The target is the DUF4232 domain-containing protein from Williamsia sterculiae, possibly just one domain of it.

Target sequence: MTACGSDTSSSSAAPTPVTETVTSTRPAAPDPSTEDSSGGTTATITTTGGDGERCSARDLTGRVRETPNNAAGTTSVELVFINTSGRTCTLHGFPGVSFVGDGNGTQIGAPARRTSGDNDQTITLRANERGTSTVQIAQARNYPDATCRPHQVDGFRVYPPNDTASLFIRYSSATGCESSDVSLLKVTALNG

Starting minibinder: QVLYLQEFNLGDDLDGRLILIDDDEFDFYIMTKNGEQIPMNAGDAKTPAEAFRAAAKRLKKYGIDLTVNSDNTITVRFGDEVRTLRYREQ

Folding the sequences together gives this model.
């Protein structure tokens, strides 16, 4: 807890490298599934990035929880979203999901497509409560190497529904395809 | 369960988050002012100090020099600022 040296040069620092290195291009990832997730009703004291009721990426920590595989040629994993913010917030709709790799958040291949299914549920997360979404991952070896251009992944970049900020969920057990013409990922809406 | 969570102001609008869930491994993230989480370590960290040491290489790519001290503190140099921040043991 030593702040004595920090006030001598605070005006000359530029935090440019973080944005330049990681966020080279933001995908148009958050696809709202319903209109109640637009957040237009928060007209009061919003400080940064949005509404006080919706969970933002900063409110959440994500993990993979493996589930039994039940189909040849695909692997299913659960993305578990834990509310680590201490405030109650809600989630509704589909997260945006992409593989990333190269140790720097570079997107590998196409973002996930939404699965068909019910997405009418709004889940409410109190502190430390969880929501889940399932990602189905087609195996890259189902495609010729020249088509897929297989590439190691570090995990998922995940946008909560209706958010433009993302979180990272470590998962390196799969192989991605560099080709954006190959769709490996399908994602479900969030459930409690 | 979340077994460890601590956030750190690394300078200006950049925060760090160190977290442990379900006795897995410590993960260290930096977080932009928009809340975007960017991983800094590659896993295999069993303690906070190991997570910080693993993160130090990648942090240098963001202009951040992080040193782990022997007294449960880290020294963070970011731009012209130097900060010493205390972290909890596991």
């Amino acid at each position: 807890m030593t702040a004595c040296g920090s006030d001598t040069s605070s005006s000359s620092a530029a935090p440019t490298p973080v944005t330049e290195t990681v966020t080279s291009t933001r995908p148009a990832a958050p696809d709202p599934s319903t209109e109640d997730s637009s957040g237009g009703t928060t007209a009061t004291i919003t400080t940064t990035g949005g509404d006080g009721e919706r969970c933002s990426a900063r409110d959440l920590t994500g993990r993979v929880r493996e589930t039994p595989n039940n189909a040849a040629g695909t692997t299913s994993v659960e993305l578990v979203f834990i509310n680590t913010s201490g405030r109650t917030c809600t989630l509704h709709g589909f997260p945006g999901v992409s593989f990333v790799g190269d140790g720097n958040g570079t997107q590998i291949g196409a973002p996930a497509r939404r699965t068909s299914g019910d997405n009418d549920q709004t889940i409410t997360l109190r502190a430390n409560e969880r929501g889940t979404s399932t990602v189905q991952i087609a195996q890259a070896r189902n495609y010729p190497d020249a088509t897929c251009r297989p590439h190691q992944v570090d995990g998922f970049r995940v946008y909560p529904p209706n958010d433009t900020a993302s979180l990272f969920i470590r998962y390196s057990s799969a192989t991605g395809c560099e080709s954006s013409d190959v769709s490996l990922l399908k994602v479900t809406a969030l459930n409690g | 369960q979340v077994l460890y969570l601590q956030e750190f102001n690394l300078g200006d609008d950049l925060d760090g988050r160190l977290i442990l869930i379900d006795d897995d491994e410590f993960d260290f993230y930096i977080m932009t002012k928009n809340g975007e989480q960017i991983p800094m370590n590659a896993g295999d960290a069993k303690t906070p100090a190991e997570a910080f040491r693993a993160a130090a290489k990648r942090l240098k790519k963001y202009g951040i020099d992080l040193t782990v001290n022997s007294d449960n503190t880290i020294t963070v140099r970011f731009g012209d600022e130097v900060r010493t921040l205390r972290y909890r043991e596991q």

All structures and binding effects here are computed, and would need experiments to confirm them.

## Step 1: Y29Q/M31R

Between the starting design and Y29Q/M31R, the variant is predicted to bind far better, and it becomes the working design. Both mutations sit on binder strand 3. Position 29 trades a glancing contact with target F168 for one with T61. Binder M31 rests against target R58, whereas arginine also reaches A57 and hydrogen-bonds to the S166 backbone, despite the like charge nearby.

The pose shifts, adding hydrogen bonds from binder G35 and Q37 to target S166 and F168, but breaking binder D27's salt bridge with target R170. The backbone bonding may explain the gain, though neither mutation can take sole credit.

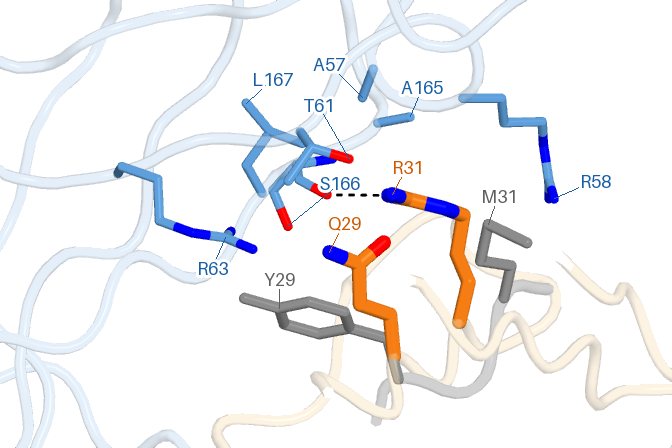
Y29Q/M31R near target A57, R58, T61 and S166, with old side chains gray, new ones orange and target residues blue. Here and below, any dashes link polar atoms that lie close in one sampled model; the description keeps to bonds found in a majority of the models.

## Step 2: N9D/I21S

Relative to the working design, N9D/I21S is predicted to bind worse, so it is dropped. Position 9, on strand 1, has no lasting target contact either way. On strand 2, I21 lies against target T61, while the smaller, polar serine only grazes R63. Binder I19 also loses target T84 as the pose moves, so reduced nonpolar contact is a plausible cause.

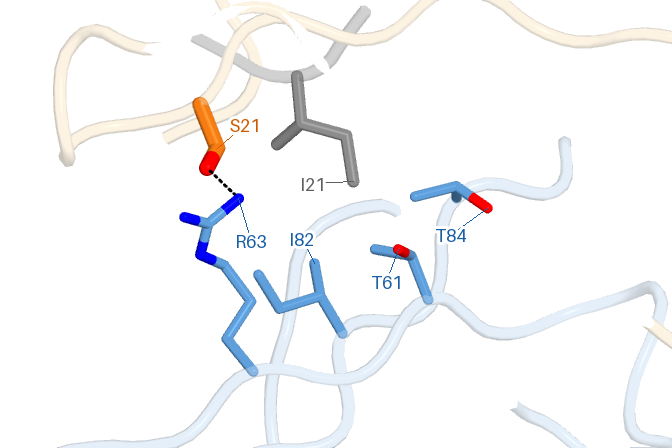
I21S with target T61, R63, I82 and T84.

## Step 3: R17I/R31Y

For R17I/R31Y, predicted binding is much lower, and the working design stays. R17, on strand 2, hydrogen-bonds to target T84 and the R58 backbone, which an isoleucine side chain cannot do. Tyrosine puts a rigid ring where R31 reaches the target's S166 backbone. The variant cannot be placed reliably on the target, and either mutation could be responsible.

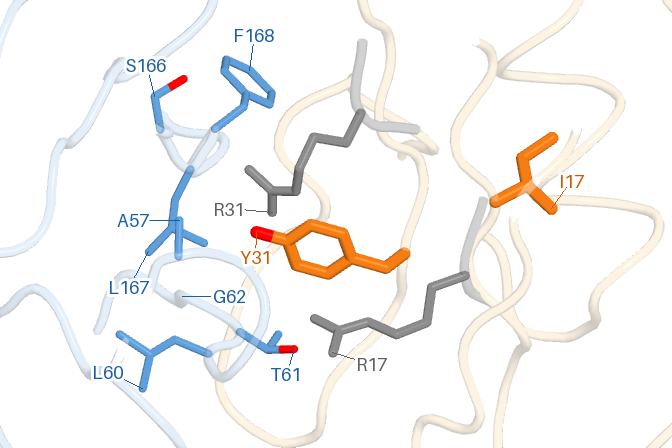
R17I/R31Y laid onto the earlier pose, near target A57, L60, T61 and S166.

## Step 4: E25D

As far as modelled binding goes, E25D is beneficial, and it joins the working design. This strand 3 side chain gets shorter but keeps its charge, and neither version holds a target contact. Binder V2 newly settles against target T84, but the contacts don't show why that would follow.

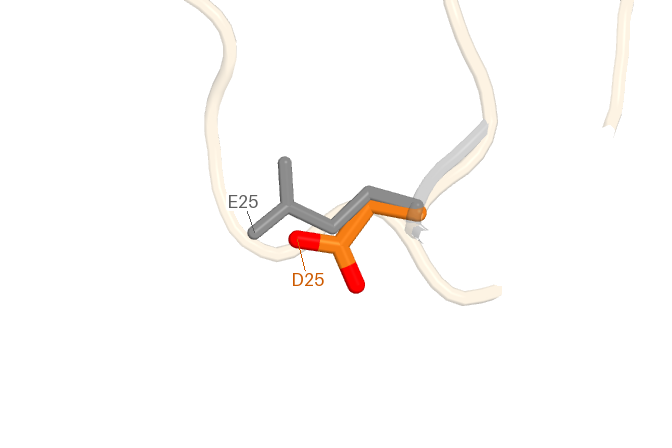
E25D, with the old binder laid onto the new pose and no target residue close enough to draw.

## Step 5: I21S

With I21S alone, predicted binding deteriorates versus the working design, so isoleucine stays. I21 covers target T61 and T84, whereas serine just brushes R63 and I82. In the shifted pose, binder I19 moves from T84 to T61, V2 leaves T84, and D22 loses its salt bridge with target R130. In this background, isoleucine seems to help seat the binder on the threonines' methyl groups.

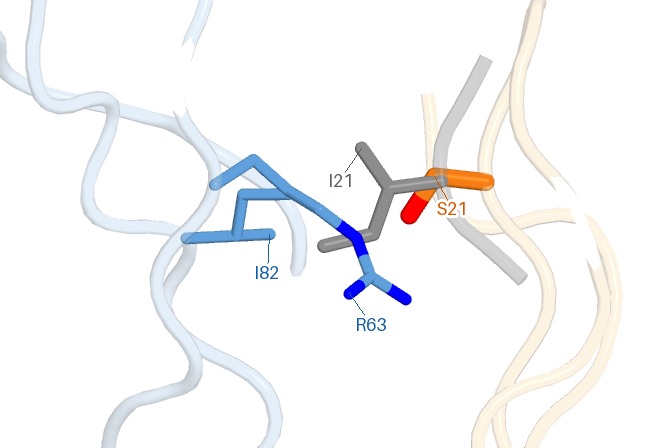
I21S beside target R63 and I82, with the old binder laid onto the new pose.

## Step 6: R17K

Of the working design and its R17K variant, the working design is the better predicted binder and is kept. Here R17 hydrogen-bonds to target T61 and T84 and to the backbone of R58 and L60. Lysine retains only the R58 and T84 bonds, and the pose shifts. Since the charge is unchanged, arginine's advantage is probably its broad guanidinium group, which can serve several acceptors at once.

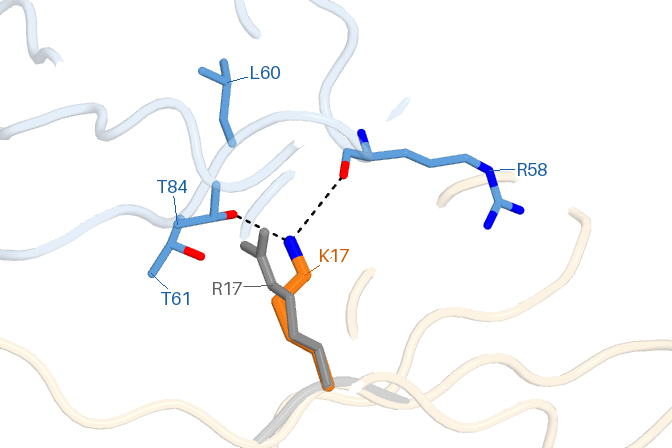
R17K with target R58, L60, T61 and T84, the old binder laid onto the new pose.

## Step 7: A42T

Compared with the working design, A42T is expected to bind worse and is set aside. This loop alanine lightly touches target R170, and threonine makes no lasting contact. The pose moves, with binder D25 replacing D24 as the salt-bridge partner of target R63. These small changes don't clearly explain the loss.

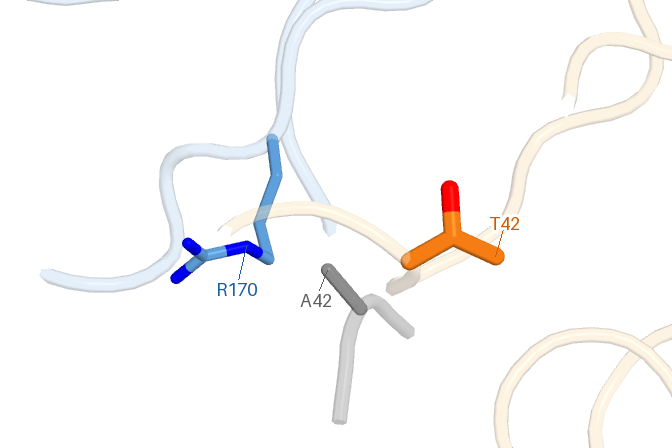
A42T next to target R170.

## Step 8: P39E

For P39E, computed binding is far lower, so proline stays. P39 sits in a binder loop, nestled against target G105 and F168, and the variant has no dependable pose. Glutamate puts a charge against an aromatic ring and removes proline's backbone restraint, and either effect could unseat the loop.

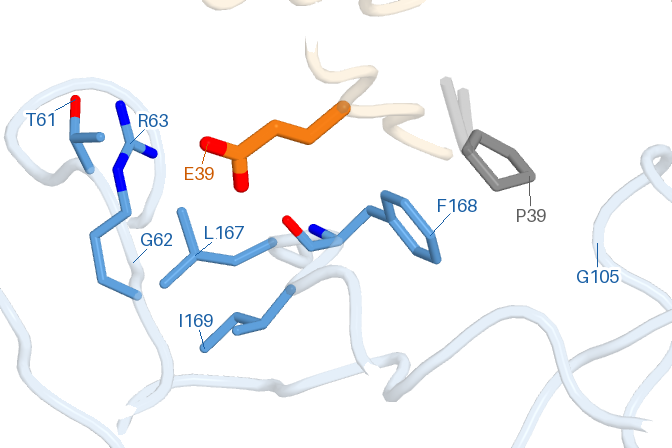
P39E laid onto the earlier pose, near target G105, L167 and F168.

## Step 9: E7V/R31D

In binding terms, E7V/R31D is predicted to be highly detrimental, and it is discarded. E7, on strand 1, only skims target V22. Aspartate at binder position 31 might seem a good partner for target R58, but it is short and cannot donate arginine's hydrogen bond to the S166 backbone. No reliable complex emerges, and the two mutations' effects can't be separated.

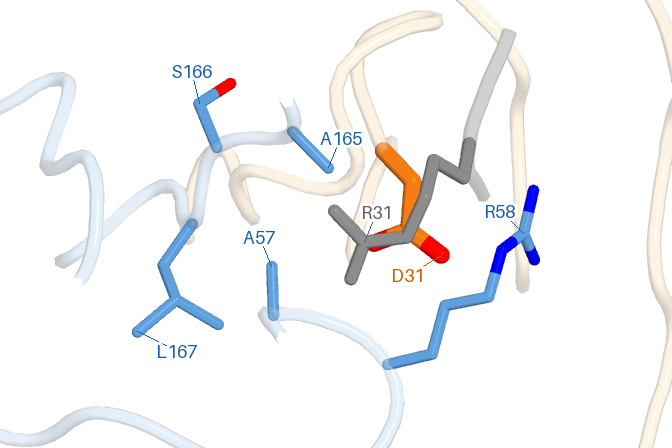
R31D laid onto the earlier pose, near target A57, R58 and S166.

## Step 10: L3Q

With L3Q, predicted binding falls sharply, and the working design is unchanged. L3, on strand 1, has no regular target contact, while glutamine hydrogen-bonds to the target's G5 backbone and leans on S6. The pose shifts, however, and binder R17 loses target T84 while binder R58 loses target G103. Leucine may support the binder's own fold, which new contacts on the target's N-terminal stretch would not make up for.

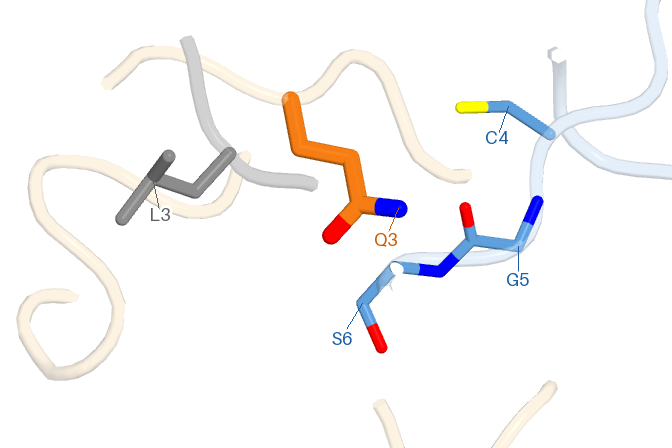
L3Q with target C4, G5 and S6, the old binder laid onto the new pose.

## Step 11: I21S/R31M/F78R

Between the working design and I21S/R31M/F78R, the variant is the better predicted binder, and all three mutations carry forward. Position 21 leaves target T61 and T84, and serine now sits against R63. The restored M31 has no lasting target contact, giving up arginine's bond to S166 but also removing a like charge beside target R58. Position 78, on strand 5, stays off the interface.

In the new pose, binder V2, L5 and I19 meet target I82, T84 and T61, respectively. This redistributed nonpolar contact may be why serine, unfavorable alone, is now tolerated. No mutation can be singled out as the cause of the gain.

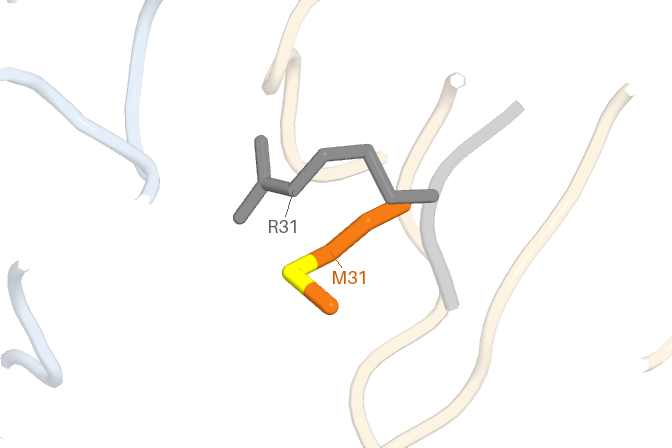
R31M, with the old binder laid onto the new pose and no target residue near enough to draw.

## Step 12: R86N

Relative to the working design, R86N is predicted to bind about the same, and it is not adopted. This strand 6 arginine has no persistent target contact, and asparagine merely grazes target E20 and V22, which fits a peripheral position.

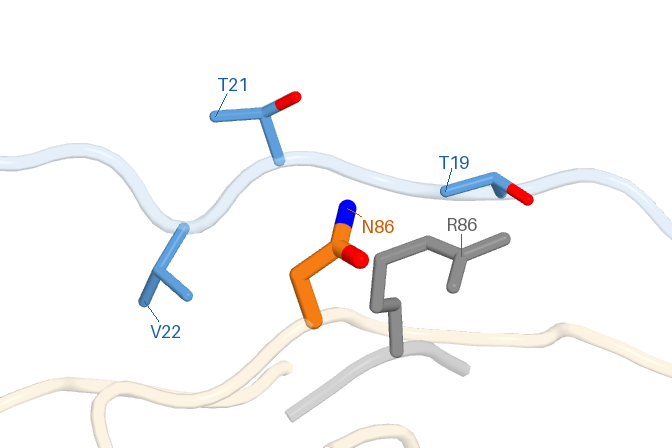
R86N near target T19, T21 and V22.

## Step 13: Q29P/E36L/N41F

For Q29P/E36L/N41F, expected binding is much lower, so none is kept. Q29 only brushes target T61 and G62, but proline could distort strand 3. In the following loop, E36 hydrogen-bonds to target S166 and N41 to target D154, and neither nonpolar replacement can make such side-chain bonds. The variant finds no trustworthy pose, and any of the three could be to blame.

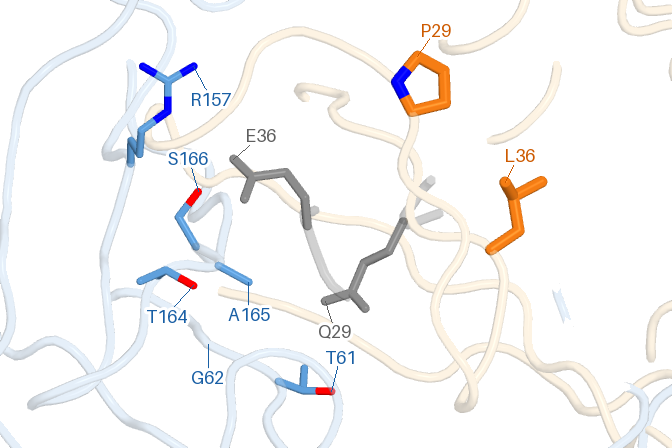
Q29P/E36L laid onto the earlier pose, near target T61, G62 and S166.

## Step 14: D22E/Q37P/R86A

As for modelled binding, D22E/Q37P/R86A is strongly detrimental, and the working design stands. Loop residue D22 forms a salt bridge with target R63, and glutamate keeps that charge, while R86 is off the interface. Q37 hydrogen-bonds to the target backbone at A57, L60 and F168, pairs backbone to backbone with S166, and lies against L167. Proline has neither the side-chain amide nor a backbone NH, making it the likeliest reason the pose becomes uncertain, though it is not tested alone.

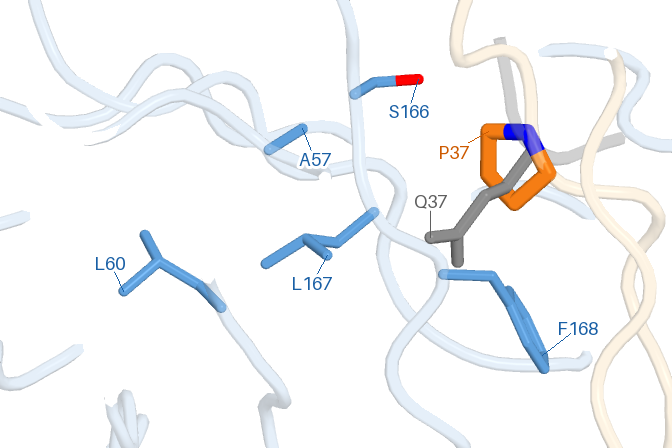
Q37P with target A57, L60, S166, L167 and F168.

## Step 15: N41Y/R58T

With N41Y/R58T, predicted binding deteriorates versus the working design, and the pair is dropped. Tyrosine swaps N41's hydrogen bond to target D154 for contact with D102 and G103. The binder's own R58, on helix 1, hydrogen-bonds to the target backbone at G103 and N104, whereas the shorter threonine hardly reaches G103. Binder A42 picks up D154 in the shifted pose, apparently without offsetting the lost bonds.

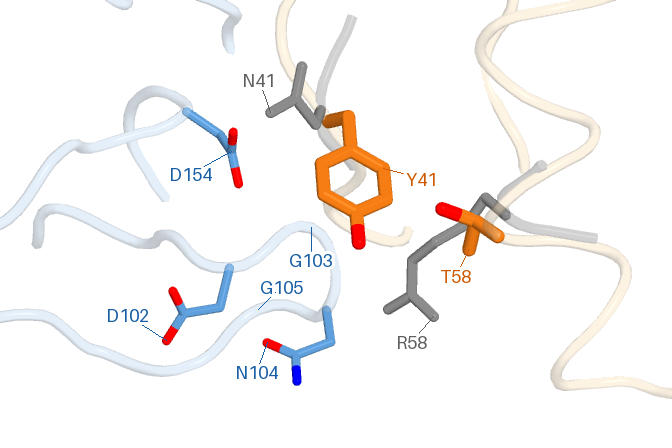
N41Y/R58T with target D102, G103, N104 and D154.

## What the target wants

The best design comes from step 11. It carries I21S/E25D/Y29Q/F78R and is predicted to bind far better than the start.

Final sequence: QVLYLQEFNLGDDLDGRLILSDDDDFDFQIMTKNGEQIPMNAGDAKTPAEAFRAAAKRLKKYGIDLTVNSDNTITVRRGDEVRTLRYREQ

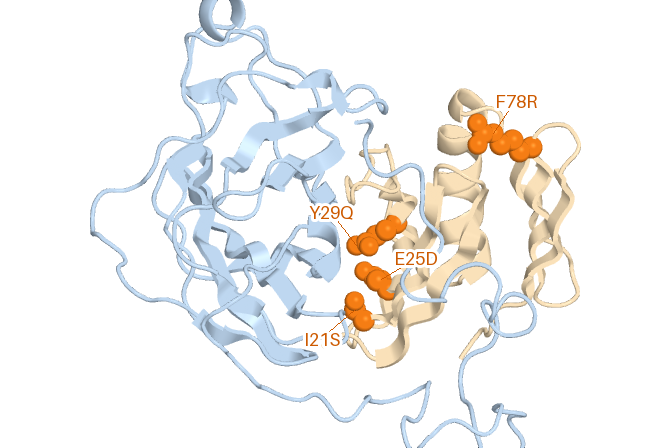
The final complex, with the target pale blue, the binder pale orange and side chains that differ from the start as orange spheres.

The predictions favor a binder that hydrogen-bonds to the target's exposed backbone. Binder E36 and Q37 engage the S166–F168 stretch, with Q37 also reaching A57 and L60. Arginine suits binder positions 17 and 58, donating to the backbone at target R58 and G103/N104, respectively. Binder N41 adds a polar contact with target D154.

Nonpolar contact comes from binder P39 against target V100, G105 and F168, and from V2, L5 and I19 across target I82, T84 and T61. Acidic side chains complement the target's arginines, with binder D22 and D23 at R63, and D27 and D44 at R170.

Positions 21 and 31 depend on context, so they are best judged together with other mutations. The predictions argue against glutamate at 39, lysine at 17, threonine at 42 and glutamine at 3, even though L3 makes no lasting target contact. Proline at 29 or 37 and stripping the hydrogen-bonding side chains from 36, 41 or 58 also look risky, though that evidence comes only from combined mutations.